# Fitting an antibody Fv to the helices of a DUF721 protein

The target is a DUF721 domain-containing protein from Candidatus Kuenenbacteria, possibly just one domain of it.

Target sequence: MFFTPINSILNKKFRDSPLAERITASLVCEEFDKIMFAVFGEKIVHKAQAMYLNNSVLTIASLSPIISQEIKLHELELIDKVNRKFQGEIVKRLRLLI

Starting antibody Fv: VH: QVQLQQSAAELARPGASVKMSCKASGYTRTIYLMHWVKQRPGQGLEWIGYILFGFGYTEYNQNFKDKTTLTADKSSSTAYMQLNSLTSEDSAVYYCARGGFLDVDIYWGQGTLVTVSA VL: DIVLTQSPASLAVSLGQRATISCRASESVDDDGESFMNWFQQTPGQPPKLLIYGASNLQSGVPARFSGSGSGTDFSLNIHPMEEDDTAMYFCQQSSSKTETFGGGTKLEIK

Modelled complex:
């Protein structure tokens, strides 16, 4: 993982800006959707989506109880994958909306 | 694979304005910086500014702040740059370049040639 | 704005030898142990291509004969061994502030 650290870009481009938190939350949601696709494949497409991040809780909208159970079964793996991408504990738990 | 397709070359008279486009395709992320860079023939690269897709925030090189306007259309994944009050000094190739937050890759458009002639 | 001064402006190097291009910044481009200095290659009629990011990290797909070094205000790009395909313009670029700056460029050619 030799990507540019997210905190460095935010610190350089958006330091002291109220946008930094909003940018971070949006990036986490977008990355989490990619991670869900990588883990679950085509069956997740259009059936679940990360909606927002608030106080380290990532809220996921899900259209199906079956998909919700799959996400819960992999919760720790999904959180670990997204947190490694952001090099920190950006997400502490998932919240599923059915 | 990411591609940035820029609009066709422009021929303009002094005092006119031109608006060029840069369309991103093959990229699944919706939040990124789109940079614009000027290069006069046989000369170096000048950074003009960037626009943050998703949020509409812009940052400009002070030398271009009164010359340029950066905009974006999120639904079409297209960034725009308008150059105003053209002079012969504005004759150059203009590149768009995409920089991301999580990616180290920088993708460049093919360039749009602007020629300002009396 | 951070001013980047490249030297030399032009350089001719024999095949198989080492080419060294310097970039000096008017103020430090470091933050938290990272240098926000990149190197680009540009051949005529083409857009720039990223070679080195973060002073010393080789971009994917770039040959290992390219390397970068330096920190703070003084940076170098090294090409060893020099090959015919390396004839191009080379630019340093900093991203350590809200604004971006390019060096003036170095023309590299075969002696």
């Amino acid at each position: 993982m030799f990507f540019t650290p997210i905190n460095s870009i935010l610190n350089k481009k958006f330091r002291d800006s109220p946008l930094a938190e909003r940018i971070t939350a949006s990036l986490v949601c977008e990355e989490f959707d990619k991670i869900m696709f990588a883990v679950f494949g085509e069956k997740i497409v259009h059936k679940a989506q990360a909606m927002y991040l608030n106080n380290s809780v990532l809220t996921i909208a899900s259209l199906s109880p079956i998909i919700s159970q799959e996400i819960k079964l992999h919760e720790l793996e999904l959180i670990d994958k997204v947190n490694r991408k952001f090099q920190g504990e950006i997400v502490k738990r998932l919240r599923l909306l059915i | 694979q990411v591609q940035l397709q820029q609009s066709a070359a422009e021929l303009a008279r002094p005092g006119a304005s031109v608006k060029m486009s840069c369309k991103a395709s093959g990229y699944t992320r919706t939040i990124y910086l789109m940079h614009w860079v000027k290069q006069r023939p046989g000369q170096g690269l000048e950074w003009i500014g960037y626009i943050l897709f998703g949020f509409g925030y812009t940052e400009y090189n002070q030398n271009f702040k009164d010359k340029t306007t950066l905009t974006a259309d999120k639904s079409s994944s297209t960034a725009y740059m308008q150059l105003n009050s053209l002079t012969s000094e504005d004759s150059a190739v203009y590149y768009c370049a995409r920089g991301g937050f999580l990616d180290v890759d920088i993708y460049w458009g093919q360039g749009t040639l602007v020629t300002v002639s009396a | 704005d951070i001013v980047l001064t490249q030297s030399p402006a032009s350089l001719a190097v024999s095949l198989g030898q080492r080419a060294t291009i310097s970039c000096r910044a008017s103020e430090s481009v470091d933050d938290d142990g990272e240098s926000f200095m990149n190197w680009f290659q540009q051949t005529p009629g083409q857009p720039p291509k990223l070679l080195i990011y973060g002073a010393s990290n080789l971009q994917s797909g770039v040959p290992a004969r390219f390397s970068g070094s330096g920190s703070g205000t003084d940076f170098s790009l090294n090409i060893h061994p020099m090959e015919e395909d390396d004839t191009a313009m080379y630019f340093c670029q900093q991203s350590s502030s809200k604004t971006e700056t390019f060096g003036g460029g170095t023309k590299l050619e075969i002696k």

Numbering runs sequentially along each chain. Binder residues carry the label VH or VL, and all others belong to the target. Every structure here is computed, as is every verdict on whether a change helps or hurts binding.

The starting Fv sits mostly on helices. VH Leu52, Phe55, Tyr57 and Phe101 cover a hydrophobic patch that includes the target's Phe14, Leu19, Ile23 and Leu27. Beside it, CDR-H1 reaches Glu30, Glu31 and Lys34, while the VL loops meet Ser8, Lys12 and Lys13.

## Variant 1: VH R29G, F55I and F101Y

Together, VH R29G, F55I and F101Y are predicted to impair binding severely. No reliable pose emerges, so only the old contacts offer clues. Glycine gives up the salt bridge to Glu31, isoleucine removes the ring lying against Arg22, Ile23 and Ser26, and tyrosine brings a hydroxyl to a nonpolar site around Phe14 and Leu27. Any of these could be responsible.

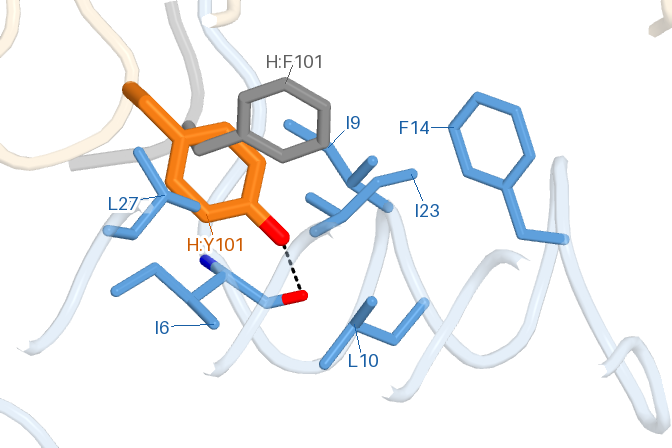
VH F101Y near Ile6, Ile9, Phe14, Ile23 and Leu27, with the old side chain gray, the new one orange and target residues blue. Dashes in these pictures mark polar contacts in a single prediction; the text goes by what most predictions agree on, which may be fewer bonds.

## Variant 2: VH L52F and Y57P

Pairing VH L52F with Y57P gives a far poorer predicted binder, again without a dependable pose. VH Leu52 and Tyr57 flank Phe14, also touching Ile23 and Leu19 respectively. Phenylalanine may crowd this space, while proline removes an aromatic surface and constrains the backbone.

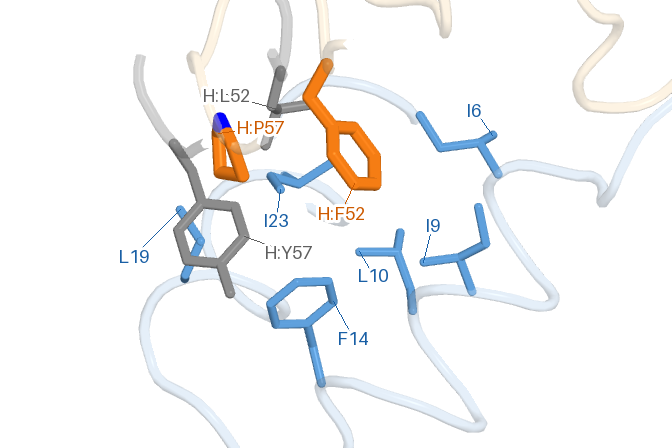
VH L52F and Y57P beside Phe14, Leu19 and Ile23.

## Variant 3: VH R29K and F55Q, VL Y53W

With VH R29K, VH F55Q and VL Y53W, the modelled interface deteriorates. VH Lys29 still touches Glu30 but loses arginine's salt bridge to Glu31 and its contact with Lys34. VH Gln55 trades aromatic packing for a hydrogen bond to Arg22. VL Trp53 grazes Phe3, much as tyrosine grazed Phe2. The lost VH contacts are plausible causes, though neither change is isolated.

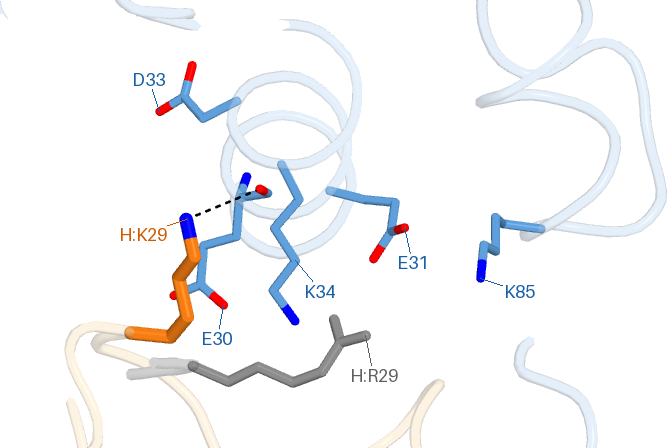
VH R29K near Glu30, Glu31 and Lys34.

## Variant 4: VH F55V

On its own, VH F55V is predicted to diminish binding sharply, and the Fv finds no convincing placement. A short, branched side chain probably cannot span Arg22, Ile23 and Ser26 as the ring does. The earlier isoleucine and glutamine variants fit this reading, although both carry other changes.

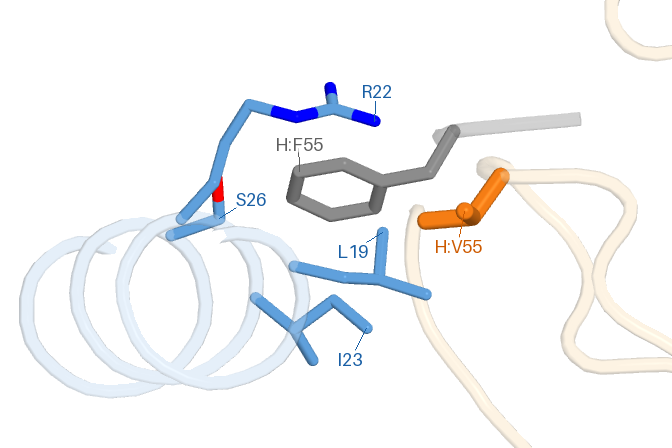
VH F55V next to Arg22, Ile23 and Ser26.

## Variant 5: VH I31R

VH I31R makes a much poorer predicted binder, with no trustworthy pose. Isoleucine rests against Ser26 and Leu27. A long, charged arginine may simply not fit so close to the helix, even with the acidic Glu30 nearby.

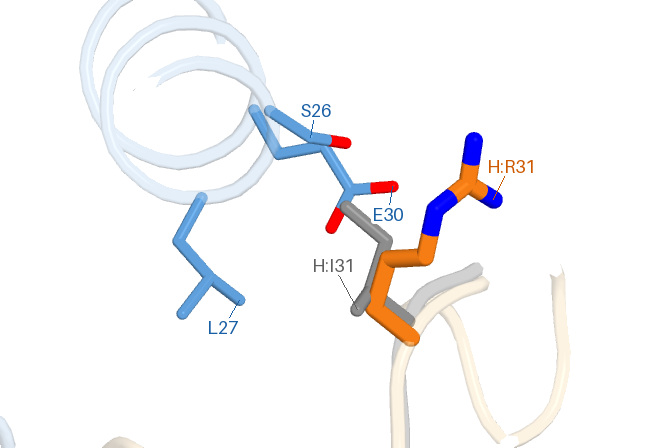
VH I31R facing Ser26, Leu27 and Glu30.

## Variant 6: VH G99T

VH G99T is predicted to improve binding and becomes the running best. Neither residue makes steady contact with the target. Nearby, however, VH Phe101 gains packing against Leu10, while VH Thr28 loses its hydrogen bond to Lys34 and VH Arg29 is no longer close to the like-charged Lys85. Replacing a flexible glycine may steady CDR-H3, an indirect effect that the contacts cannot confirm.

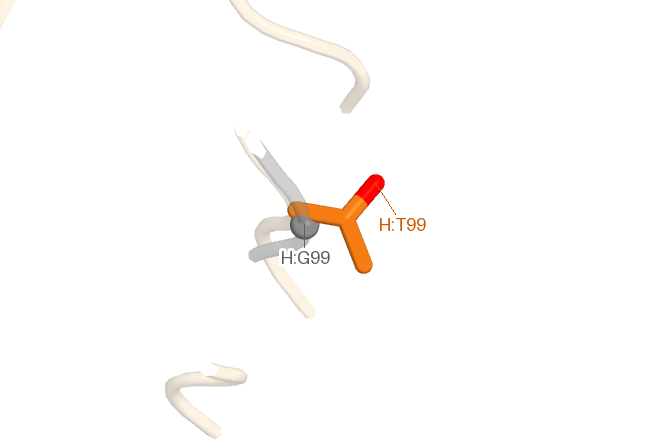
VH G99T, with no target residue close enough to be drawn.

## Variant 7: VH I31T and G54K

The modelled interface improves with VH I31T and G54K, and both carry forward. Threonine keeps isoleucine's packing on Ser26 and Leu27 and adds hydrogen bonds to Ser26 and Glu30. Lysine, where glycine made no steady contact, lies against Ser26 and hydrogen bonds to it. Both seem suited to this polar rim of the hydrophobic patch, and their contributions cannot be separated.

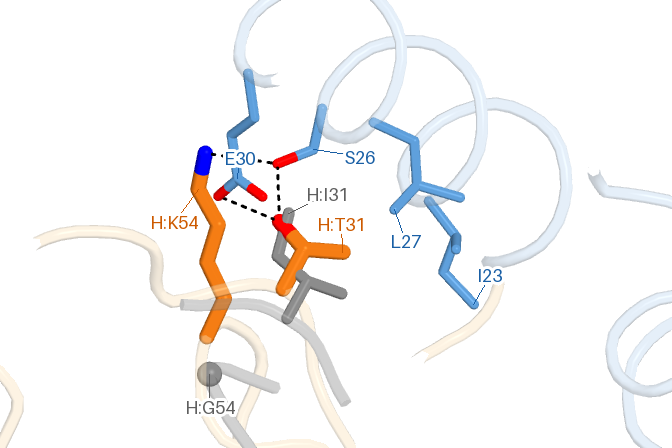
VH I31T and G54K around Ser26, Leu27 and Glu30.

## Variant 8: VL D31E and F36D

VL D31E and F36D leave predicted binding about the same, so the running best stands. VL Asp31 has by now formed a salt bridge with Lys12, and the longer glutamate pairs with Arg15 instead. VL Asp36 takes over the bridge to Lys12 but lacks phenylalanine's contact with Ser8. These exchanges appear to cancel out.

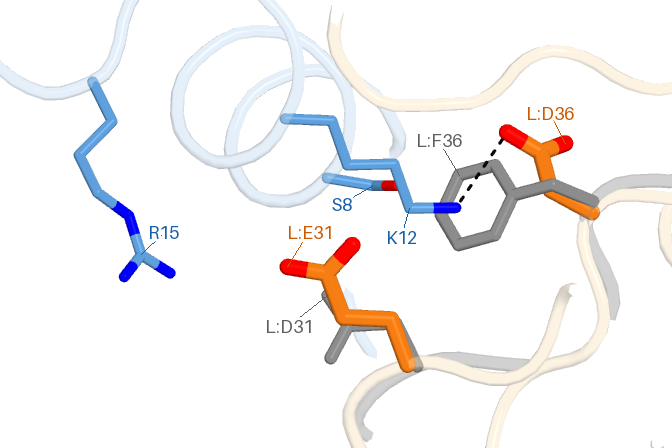
VL D31E and F36D near Ser8, Lys12 and Arg15.

## Variant 9: VH Y50I

Predicted binding holds steady with VH Y50I, which is not kept. Like tyrosine, isoleucine touches Lys13 and Phe14. The pose shifts, giving VL Asp32 a salt bridge to Arg15 at the cost of some VH packing on Ile9, Phe14 and Ser26. An aromatic ring seems optional here.

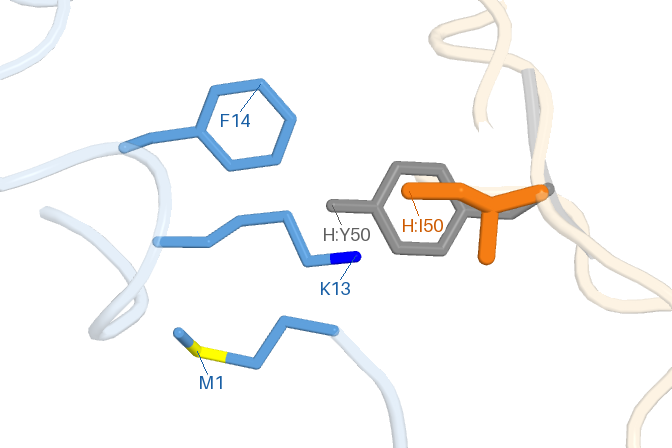
VH Y50I beside Lys13 and Phe14.

## Variant 10: VH Y50F

VH Y50F is neither a better nor a poorer predicted binder, and tyrosine stays. The ring still meets Lys13 and Phe14, suggesting that the hydroxyl contributes little. New contacts elsewhere, including a backbone hydrogen bond between VH Phe101 and Ile6, bring no clear benefit.

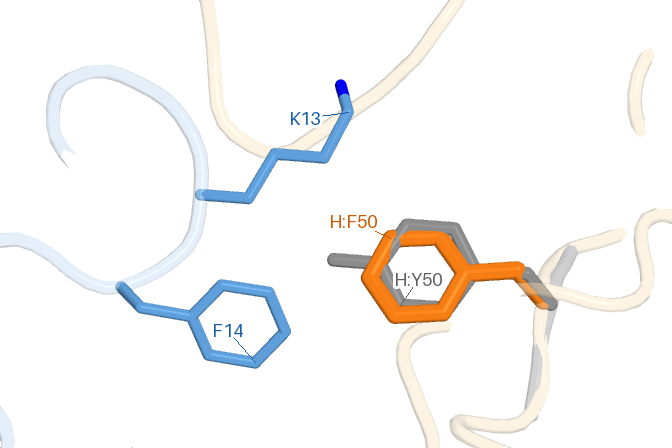
VH Y50F against Lys13 and Phe14.

## Variant 11: VH Y50R

VH Y50R is predicted to impair binding. Packing against Lys13 and Phe14 disappears, and a positive charge now sits near Lys13. Since tyrosine, isoleucine and phenylalanine fare alike, the position probably needs an uncharged packing surface more than a particular shape.

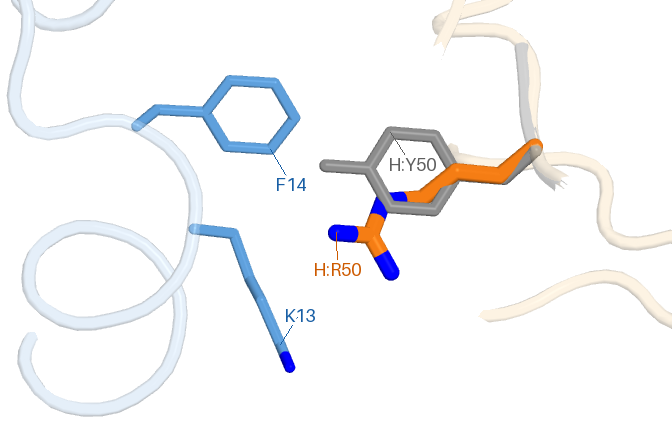
VH Y50R alongside Lys13 and Phe14.

## Variant 12: VH T31M and L102W

Combining VH T31M and L102W yields a poorer predicted binder. Methionine touches Ile23 and Leu27 but gives up threonine's hydrogen bonds to Ser26 and Glu30. Tryptophan keeps leucine's contacts with Glu31 and Phe86 and reaches Ile6 and Lys85, but leaves Leu27. VH Phe101 also loses Leu10. The added bulk apparently fails to repay these losses.

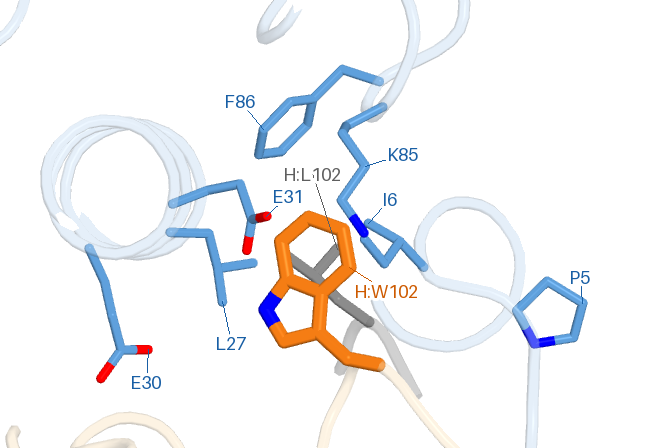
VH L102W among Ile6, Leu27, Glu31, Lys85 and Phe86.

## Variant 13: VH R29Y and V104P, VL E34V

VH R29Y, VH V104P and VL E34V are together predicted to boost binding, and all enter the running best. VH Arg29 by now touches only Glu30, whereas tyrosine lies against both Glu30 and Lys34. VH Pro104, like valine at this stage, has no steady target contact, but may stiffen CDR-H3. VL Val34 gives up a hydrogen bond to Ser8 and merely brushes Thr4 and Ser8. The tyrosine offers the most visible explanation, but the gain belongs to the set.

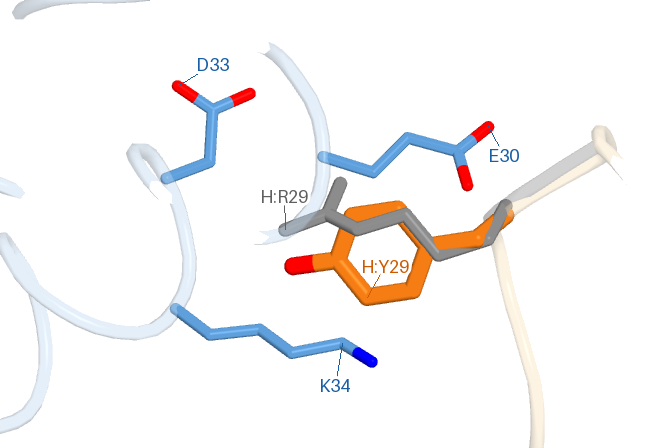
VH R29Y near Glu30, Asp33 and Lys34.

## Variant 14: VH T31D, Y50F and L52I

With VH T31D, Y50F and L52I, the modelled interface deteriorates badly. Aspartate keeps a hydrogen bond to Ser26 but puts a negative charge beside Glu30, where threonine formed hydrogen bonds. VH Ile52 touches Phe14 in place of Ile23, and VH Phe50 only skims Lys13 and Phe14. Y50F was neutral on an earlier background, so suspicion falls on charge repulsion, the reshaped packing at VH 52, or both.

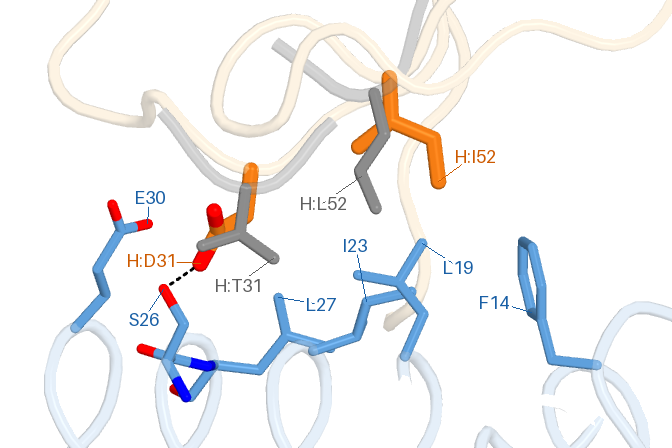
VH T31D and L52I with Phe14, Ile23, Ser26 and Glu30.

## Variant 15: VH T30R and L52M

VH T30R with L52M is predicted to diminish binding. Arginine retains the backbone hydrogen bond to Glu30 without gaining a salt bridge, and methionine adds Phe14 to leucine's contact with Ile23. Meanwhile, VH Thr31 and Lys54 both stop packing on Ser26, and VH Leu102 loses Glu31. The longer side chains may unsettle their neighbours.

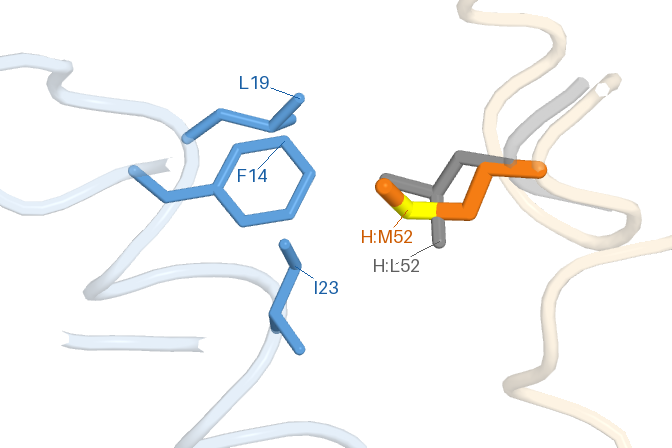
VH L52M near Phe14, Leu19 and Ile23.

## Variant 16: VL S96E

VL S96E makes no clear difference to predicted binding and is left out. Serine hardly reaches Lys12, whereas glutamate adds packing, a salt bridge and a backbone hydrogen bond there. Losses elsewhere may offset this: VH Lys54 stops packing on Ser26, VL Phe36 leaves Ile9, and VL Ser95 loses its backbone hydrogen bond to Lys13.

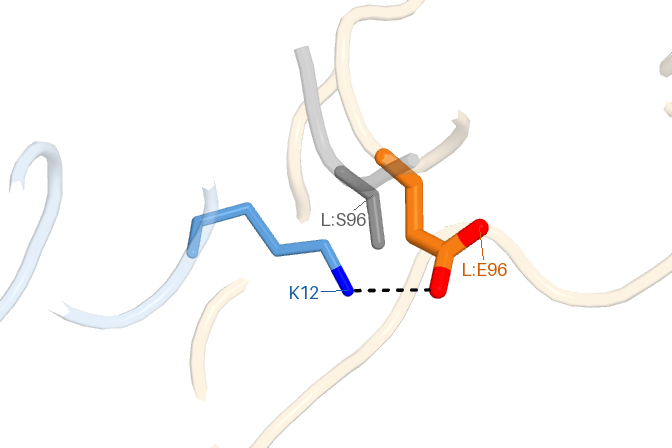
VL S96E next to Lys12.

## What this target wants from a binder

The overall best is variant 13, carrying VH R29Y, I31T, G54K, G99T and V104P with VL E34V. It is a far better predicted binder than the start, and its interface is modelled with confidence.

Final sequence: VH: QVQLQQSAAELARPGASVKMSCKASGYTYTTYLMHWVKQRPGQGLEWIGYILFKFGYTEYNQNFKDKTTLTADKSSSTAYMQLNSLTSEDSAVYYCARTGFLDPDIYWGQGTLVTVSA VL: DIVLTQSPASLAVSLGQRATISCRASESVDDDGVSFMNWFQQTPGQPPKLLIYGASNLQSGVPARFSGSGSGTDFSLNIHPMEEDDTAMYFCQQSSSKTETFGGGTKLEIK

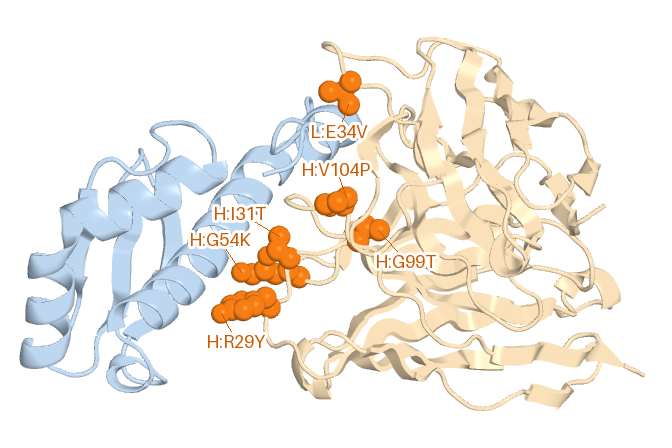
The whole final complex, with the target pale blue, the binder pale orange and side chains that differ from the start as orange spheres.

The predictions favor a closely fitted hydrophobic core. VH Phe101 covers Ile9, Leu10, Phe14, Ile23 and Leu27, supported by VH Leu52, Tyr57 and Leu102, although replacements at these positions were only tried in combinations. The evidence is more direct for a broad ring at VH 55, over Arg22 and Ile23, and for an uncharged packing residue at VH 50, against Phe14.

At the rim, they favor a small, neutral hydrogen bonder at VH 31, accompanied by VH Lys54 at Ser26 and VH Tyr29 across Glu30 and Lys34. Within CDR-H3, threonine beats glycine at VH 99 without steadily touching the target. VL Asp31 and Glu100 pair with Lys12 and Lys13, but further acidic groups in this area bring no predicted gain.

The models argue against shrinking VH Phe55, placing arginine at VH 31 or 50, and, less certainly, putting an acid beside Glu30 or extra bulk into the core.